Side-chain changes in a minibinder against DnrO

The target is DnrO, a protein from Gammaproteobacteria. Its binding site is largely helical and mixes hydrophobic side chains with polar and acidic ones.

Target sequence: MKNYLLPFTLFLLIGLNASYPVTAVEHDEHHGNTLSSMTLDQGKKWLVDDSLHTGMTEIKTLMTTNLTDIHQNSFTRQQYSTLANTLQTHLNYLFENCALPTAADAQLHILLSGIMQGVSQMNTGNEKRQGAILIIQALQNYSVYFNDPHWDNFHH

Starting binder, 67 residues: DLEDIFKQLSKKSGDSKLKFMIRLLKKIEEVEDKSDDEDDREAFSPYVEVFAITKKQYLEELAKEAQ

A model of the two together, with the target as the first chain:
């Protein structure tokens, strides 16, 4: 099982990679997390559509609801898994429904990749609390780079 | 039944990263089809960067599962 599917998965990644990211990988090997590479639109925040606001608000609400238990290190492995699976539902909503112009969409994909890494760490990683911290950082970055007039930042 | 086995592996923790990487390649291809010069390539540079980082994360997860 693993021997047959692992070669297929690796072949697919190598084949896709050879066509597009080779040059960019060599060019951008500097040490930074994904969220640190976000940029503004020539000094201006990016426009937000209704789907982006909706999905990001759901993610913020989930993190706010659970933040105290996560901060006090009283969140269980099962609670992390449940939260991660619910967050993934909202990530999928965002991928399927956001319709931003190309430059804004590219920045959104940086933001969402950070949230996705946090979800993965909460599900399968040893550093589950760090996964939650990544998602909080992504929520903070959202307000810095996207102009969402109905957004209320994390306070406290 | 190979199809069933492939579906089970696709549902593991790496499945969302694989779907995301495929999505990024589609975005890159869409930008390249519309681009007429080298300066437009900066519009998809973030997609390529995120793909590379996500690929590294995905390969690390596969390596842990192989232990």
């Amino acid at each position: 099982m693993k021997n047959y599917l692992l070669p297929f998965t690796l072949f697919l990644l190598i084949g896709l990679n050879a066509s597009y990211p080779v040059t960019a990988v060599e060019h951008d090997e500097h040490h930074g997390n994904t969220l640190s590479s976000m940029t503004l639109d020539q000094g201006k925040k990016w426009l937000v559509d209704d789907s982006l606001h909706t999905g990001m608000t759901e993610i913020k609400t989930l993190m706010t609801t659970n933040l105290t238990d996560i901060h006090q290190n009283s969140f269980t492995r099962q609670q992390y898994s449940t939260l991660a699976n619910t967050l993934q539902t909202h990530l999928n909503y965002l991928f399927e429904n956001c319709a931003l112009p190309t430059a804004a969409d590219a920045q959104l994909h940086i933001l969402l990749s950070g949230i996705m890494q946090g979800v993965s760490q909460m599900n399968t990683g040893n550093e589950k609390r760090q996964g939650a911290i990544l998602i909080i950082q992504a929520l903070q970055n959202y307000s810095v780079y996207f102009n969402d007039p109905h957004w209320d930042n994390f306070h406290h | 039944d190979l199809e069933d086995i492939f579906k089970q592996l696709s549902k593991k923790s790496g499945d969302s990263k694989l779907k995301f990487m495929i999505r990024l390649l589609k975005k890159i291809e869409e930008v390249e089809d519309k681009s007429d010069d080298e300066d437009d390539r900066e519009a998809f540079s973030p997609y390529v960067e995120v793909f590379a980082i996500t690929k590294k994360q995905y390969l690390e997860e596969l390596a842990k599962e192989a232990q």

All structures here, and all verdicts on whether a change helps binding, come from computation rather than measurement.

The starting binder meets DnrO through two helices. On helix 2, F20 lies against target F95, H109, S113 and M116, flanked by K17, R23, L24 and K27. Helix 3 adds contacts running from P46 to E61. Each variant changes the binder and is compared with the current lead, initially this starting design.

Does L62V improve or worsen binding to the target?

Prediction: Neither; it looks neutral. Neither leucine nor valine at this helix 3 position keeps a contact with DnrO. The pose shifts, but the change is not carried forward.

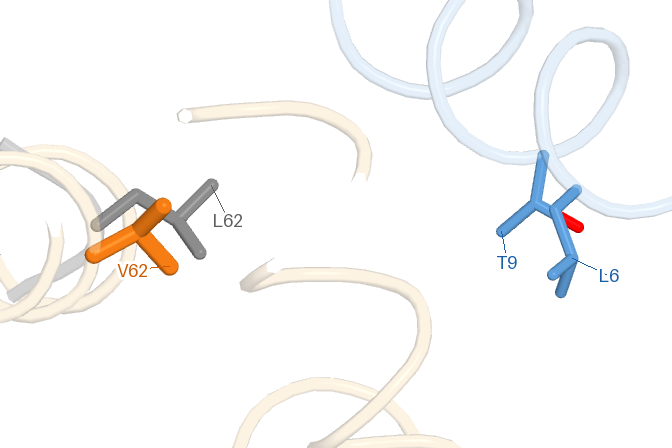
L62V near target L6 and T9, with the old side chain gray, the new one orange and target residues blue. In every panel, a dashed line is a polar contact in that particular model; the text counts only contacts that most of the models share.

Is the target expected to be bound less tightly after K17W?

Prediction: Yes, less tightly. On helix 2, lysine's hydrogen bond to target S120 gives way to tryptophan packing against target S113, M116 and Q117. The binder moves, costing E61 its own bond to target S120 and P46 its contact with target I110. The added packing apparently fails to repay those losses.

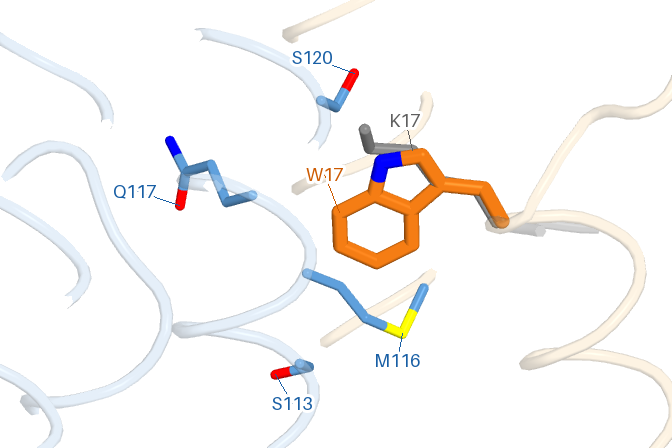
K17W with target S113, M116, Q117 and S120.

How does K19R compare with the current lead?

Prediction: It probably underperforms the lead. This helix 2 change preserves the positive charge, and neither residue holds on to the target. The pose shifts and binder Y47 loses its hydrogen bond to the backbone of target A106, suggesting an indirect cost.

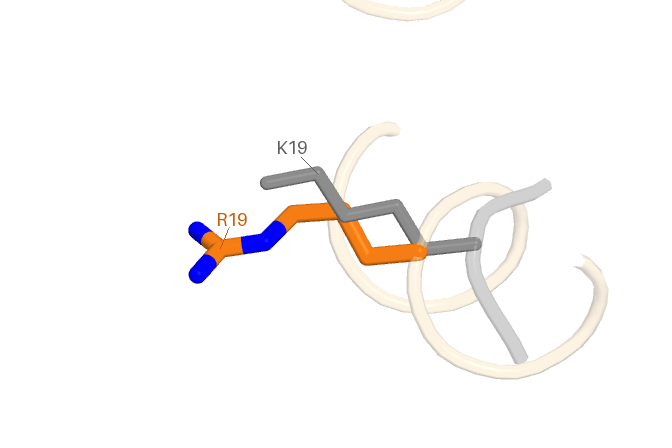
K19R, with no target residue close enough to draw.

Does Y47L strengthen or weaken binding?

Prediction: It weakens it greatly. Y47, on helix 3, rests against target D105, A106 and H109 and hydrogen-bonds to D105 and the A106 backbone. The variant cannot be placed reliably on DnrO. Leucine has neither the broad ring nor the hydroxyl, and either loss could matter.

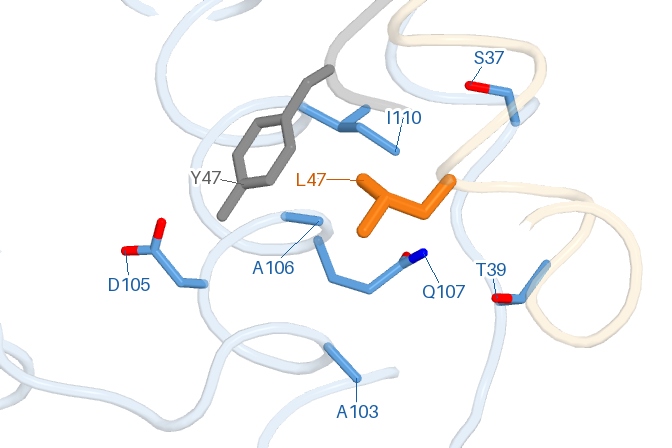
Y47L laid onto the earlier pose, with target residues including D105, A106 and I110.

Will the modelled hold on DnrO loosen after P46F+E49I+E61I?

Prediction: Yes, by a wide margin. In the lead's helix 3, P46 sits against target A106 and I110, E49 grazes target S37, and E61 hydrogen-bonds to target S120. No dependable pose emerges for the variant. A bulky ring may crowd the proline's site, and two acidic groups disappear, but the effects cannot be separated.

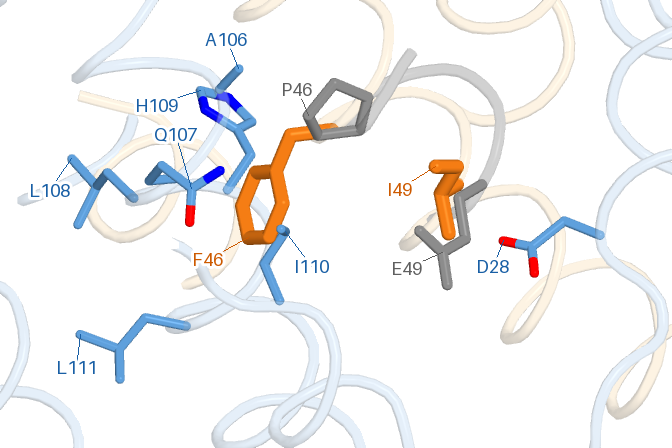
P46F and E49I laid onto the earlier pose, with target residues including D28, A106 and I110.

How does L9I fare against the current lead?

Prediction: It probably does worse. This loop leucine has no lasting target contact, whereas isoleucine touches target L6. In the shifted pose, binder I53 also reaches target V25. These gains do not explain the decline.

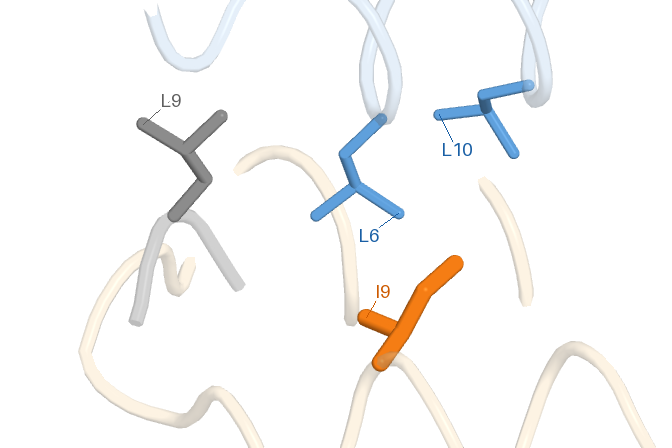
L9I near target L6 and L10, with the old binder laid onto the new pose.

Does L24H+V48W+K55Q improve or worsen binding?

Prediction: It worsens it sharply. In the lead, L24 on helix 2 leans on target H109. On helix 3, K55 touches target N17 and V48 has no regular partner. The variant's placement is too uncertain to give contacts. A polar histidine or a large tryptophan could upset packing, but no single change can be blamed.

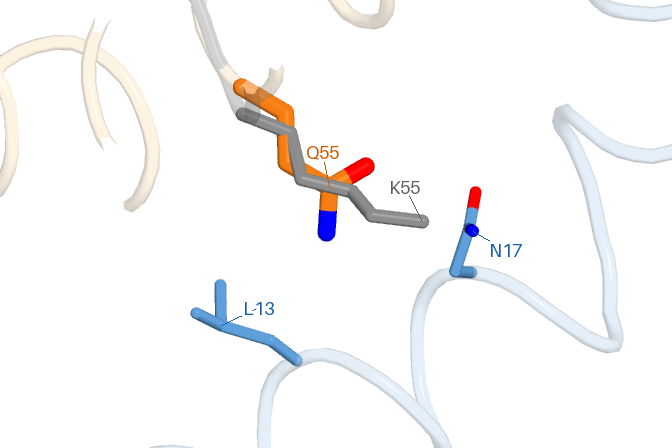
K55Q laid onto the earlier pose, with target L13 and N17.

Is DnrO predicted to be bound less tightly after L25Y?

Prediction: Yes, far less tightly. L25 on helix 2 makes no sustained contact with DnrO, yet tyrosine leaves the binder without a convincing pose. The leucine may support the binder's own fold, although the target contacts cannot show this.

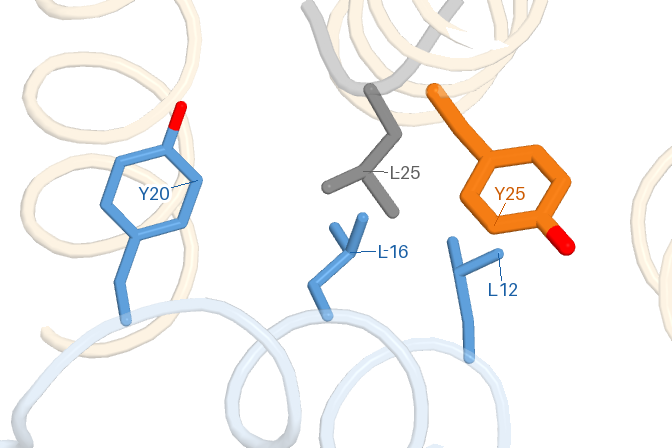
L25Y with target L12, L16 and Y20.

How does S16Q+K17W+Q57M measure up to the current lead?

Prediction: It probably outperforms it, and becomes the new lead. On helix 2, S16 only brushes target Q88 and M116, while the longer glutamine packs against Q88 and hydrogen-bonds to it. W17 lies on target M116 and Q117 and keeps the hydrogen bond that lysine makes to target S120. On helix 3, M57 touches target Q117, as Q57 does.

As the pose shifts, binder D40 meets target T102, binder V50 meets target H109, and binder E61 moves its hydrogen bond from target S120 to T124. Since K17W alone does worse, one or both companion changes seem to matter, perhaps by letting the tryptophan pack and hydrogen-bond at once.

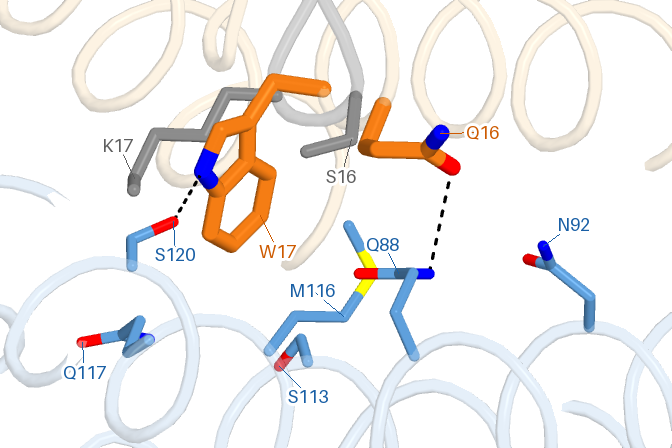
K17W and S16Q with target Q88, N92, S113, M116, Q117 and S120.

Does I53K help or hurt binding?

Prediction: It hurts it. Both residues at this helix 3 position touch target T34, but the binder shifts. Its W17 and E61 gain contacts with target S120, while R23 stops packing against target H109 and D40 leaves target T102. A flexible, charged side chain may suit this spot less well than a compact hydrophobic one.

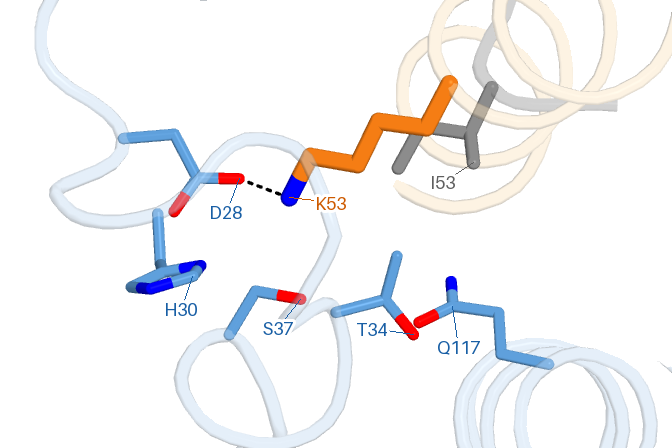
I53K with target D28, H30, T34, S37 and Q117.

Is binding expected to weaken after R23L+L25E+Y47F?

Prediction: Yes, greatly. On helix 2, R23 hydrogen-bonds to target H109 and the F95 backbone, whereas leucine merely skims F95. Binder position 25 still has no stable partner. On helix 3, F47 packs against target A106, H109 and I110 but loses tyrosine's hydrogen bond to D105.

In the altered pose, binder Q16, L24 and K27 gain contacts, but W17 loses its bond to target S120 and F20 leaves target H109 and S113. The missing hydrogen bonds are a plausible cause, though no change is isolated.

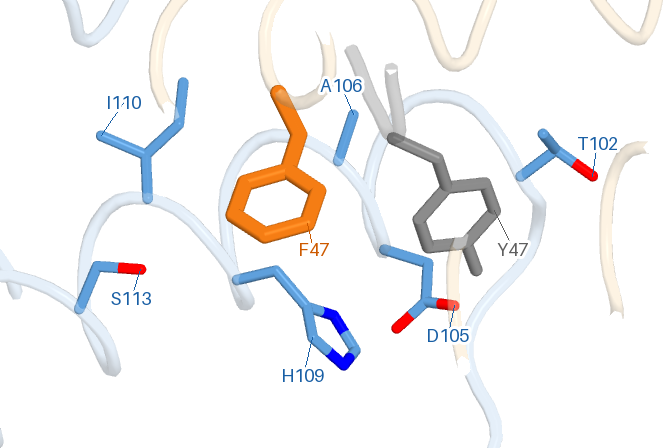
Y47F with target T102, D105, A106, H109, I110 and S113.

How does R23I alone compare with the current lead?

Prediction: It probably falls far short. Isoleucine still touches target F95, but cannot make arginine's hydrogen bonds to that residue's backbone or to target H109. The pose moves, drawing binder D40 and A43 off target T102 while W17 gains packing on target S120. Hydrophobic contact alone seems insufficient at this helix 2 position.

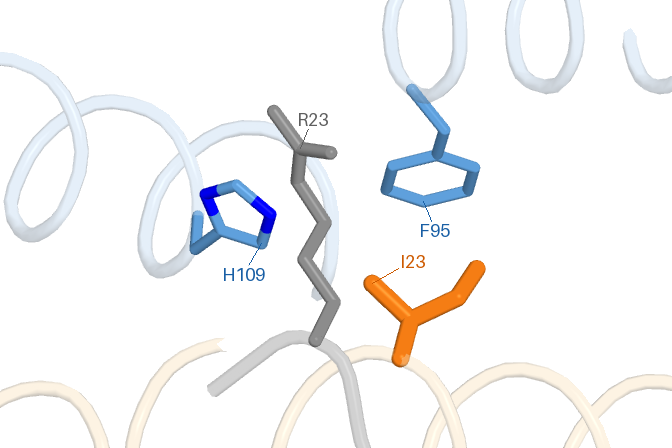
R23I with target F95 and H109.

Does L59R improve or worsen binding?

Prediction: Neither; it comes out about level. Neither side chain at this helix 3 position engages DnrO consistently. The pose shifts, and the current lead stays in place.

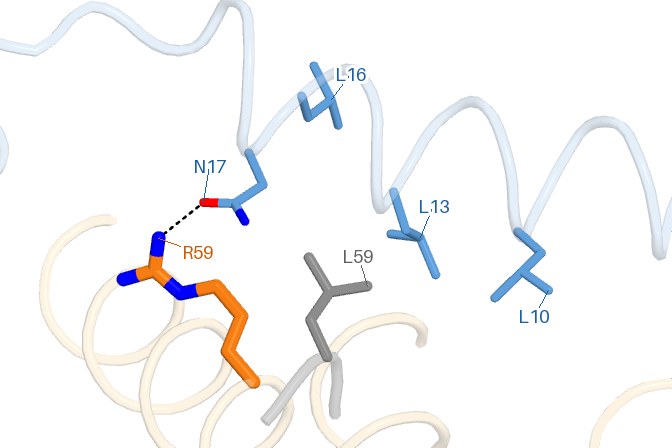
L59R with target L10, L13, L16 and N17.

Will the modelled complex be looser after K27T?

Prediction: Yes, much looser. K27 on helix 2 forms a salt bridge with target D105, and the variant has no trustworthy pose. Threonine is short and uncharged, so losing that charge pair is the likely reason.

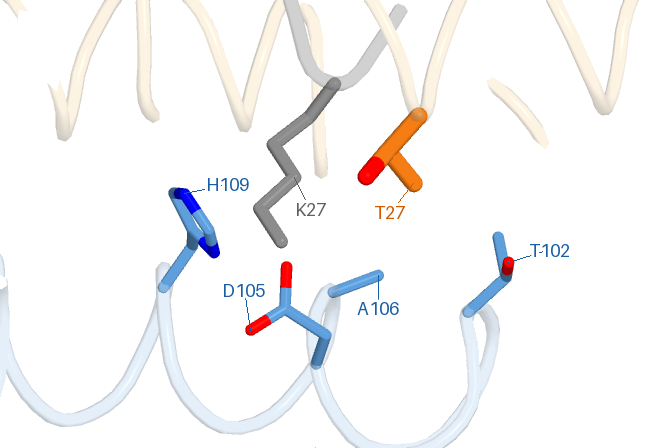
K27T with target T102, D105, A106 and H109.

How does L59K fare against the current lead?

Prediction: It probably outperforms it by a large margin, and takes over as lead. Like leucine, this helix 3 lysine has no persistent target contact. Elsewhere, binder I53 gains packing on target Q117, and binder R23 forms a salt bridge with target E96 while giving up its backbone bond to target F95 and its packing on H109. Any benefit appears indirect. Positive charge alone does not explain it, since arginine here is neutral in effect.

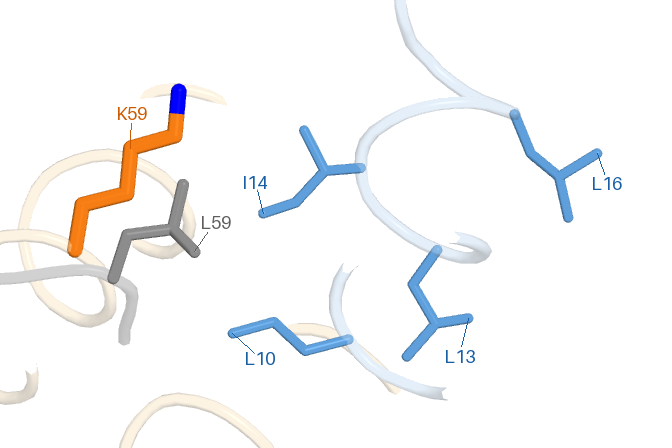
L59K with target L10, L13, I14 and L16.

Does F20L+A52Q+L62V strengthen or weaken binding?

Prediction: It weakens it greatly. On helix 2, F20 spans target F95, H109, S113 and M116, while leucine retains only F95 and M116. On helix 3, Q52 loses alanine's faint contact with target V25, and position 62 remains unengaged. The shifted binder also loses the hydrogen bond from S13 to target S120 and the salt bridge from R23 to target E96. L62V looks neutral in the starting design, and the lost ring is a reasonable suspect, but F20L is not tested alone.

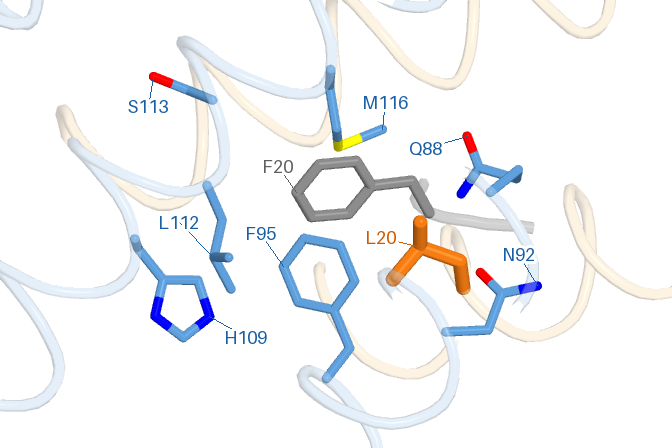
F20L with target residues including F95, H109, S113 and M116.

Is the target expected to be held less tightly after S10Y+V48T+I53T?

Prediction: Yes, far less tightly. In the lead, loop residue S10 has no firm partner, while on helix 3 V48 touches target Y20 and I53 touches target T34 and Q117. The variant finds no reliable placement. The threonines make those packing positions more polar, which may be costly, although the new tyrosine could also contribute.

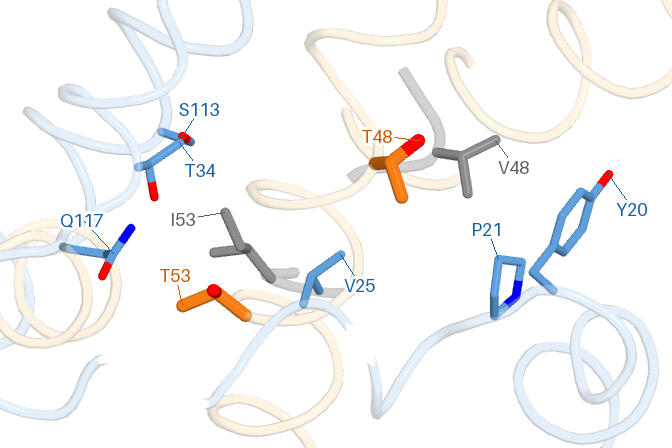
I53T and V48T laid onto the earlier pose, with target residues including Y20, T34 and Q117.

How does L18I compare with the current lead?

Prediction: It probably does far worse. Neither isomer at this helix 2 position stays in touch with DnrO, but the pose shifts. Binder S13 and W17 lose hydrogen bonds to target S120, and Q16 loses one to target N92, although R23 regains its earlier contacts with target F95 and H109. Isoleucine branches closer to the backbone and may disturb how this helix sits.

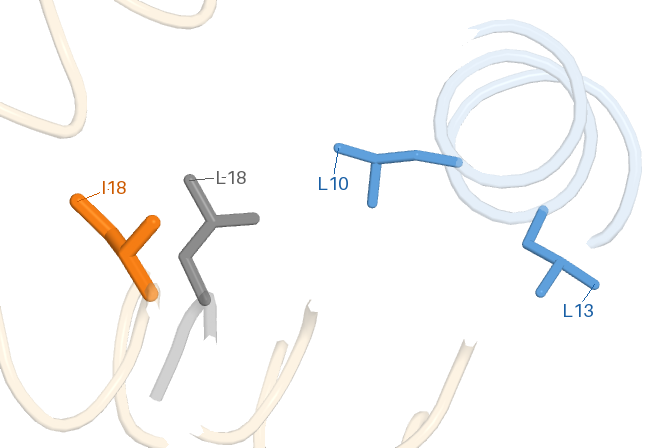
L18I with target L10 and L13.

Does K59E improve or worsen binding?

Prediction: It worsens it, so lysine stays. Reversing the charge on helix 3 creates no stable target contact, but the binder moves and its I53 loses contact with target Q117. The contacts do not reveal how position 59 exerts this influence.

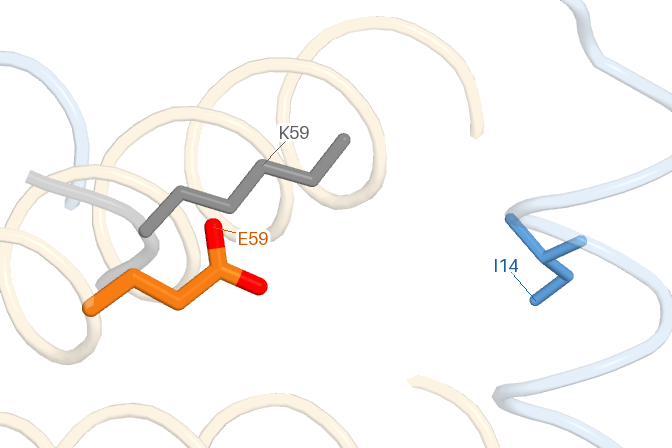
K59E with target I14.

The best design overall carries S16Q+K17W+Q57M+L59K. It is predicted to be far better than the start, and its interface is modelled with confidence.

Final sequence: DLEDIFKQLSKKSGDQWLKFMIRLLKKIEEVEDKSDDEDDREAFSPYVEVFAITKKMYKEELAKEAQ

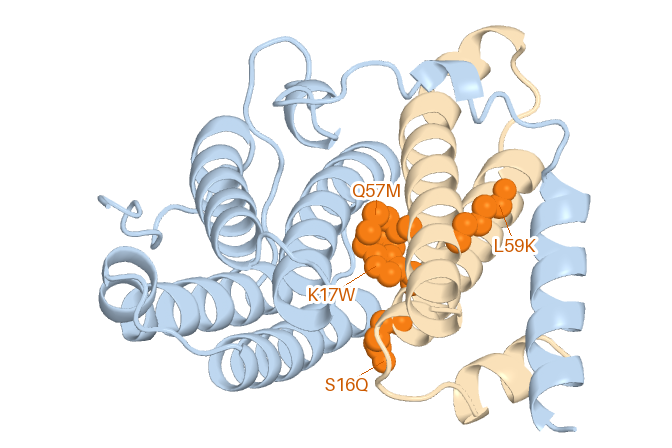
The whole final complex, with the target pale blue, the binder pale orange and side chains that differ from the start as orange spheres.

The predictions favor a binder with a hydrophobic center bordered by well-placed polar groups. On helix 2, they favor aromatic F20 across target F95, H109, S113 and M116, with L24 beside target H109. Long, positive side chains at binder positions 23 and 27 pair with target E96 and D105. On helix 3, Y47 offers a ring for packing and a hydroxyl for target D105. Among these contacts, single changes give the clearest support to R23, K27 and Y47.

Around that center, the favored design has nonpolar P46 and V50 against target I110, V48 against target Y20, I53 against target T34 and Q117, and M57 against target Q117. Hydrogen bonds run from binder S13 and W17 to target S120, from Q16 to target N92, and from E61 and K64 to target T124. Q16, W17 and M57 are supported only as a set, and lysine is the best residue tried at position 59 for reasons that remain unclear.

The predictions argue against shortening and neutralizing R23 or K27, removing the aromatic rings at 20 and 47, or putting a polar residue at 53. They also favor keeping binder L18 and L25, where changes prove very costly even though neither leucine holds the target directly.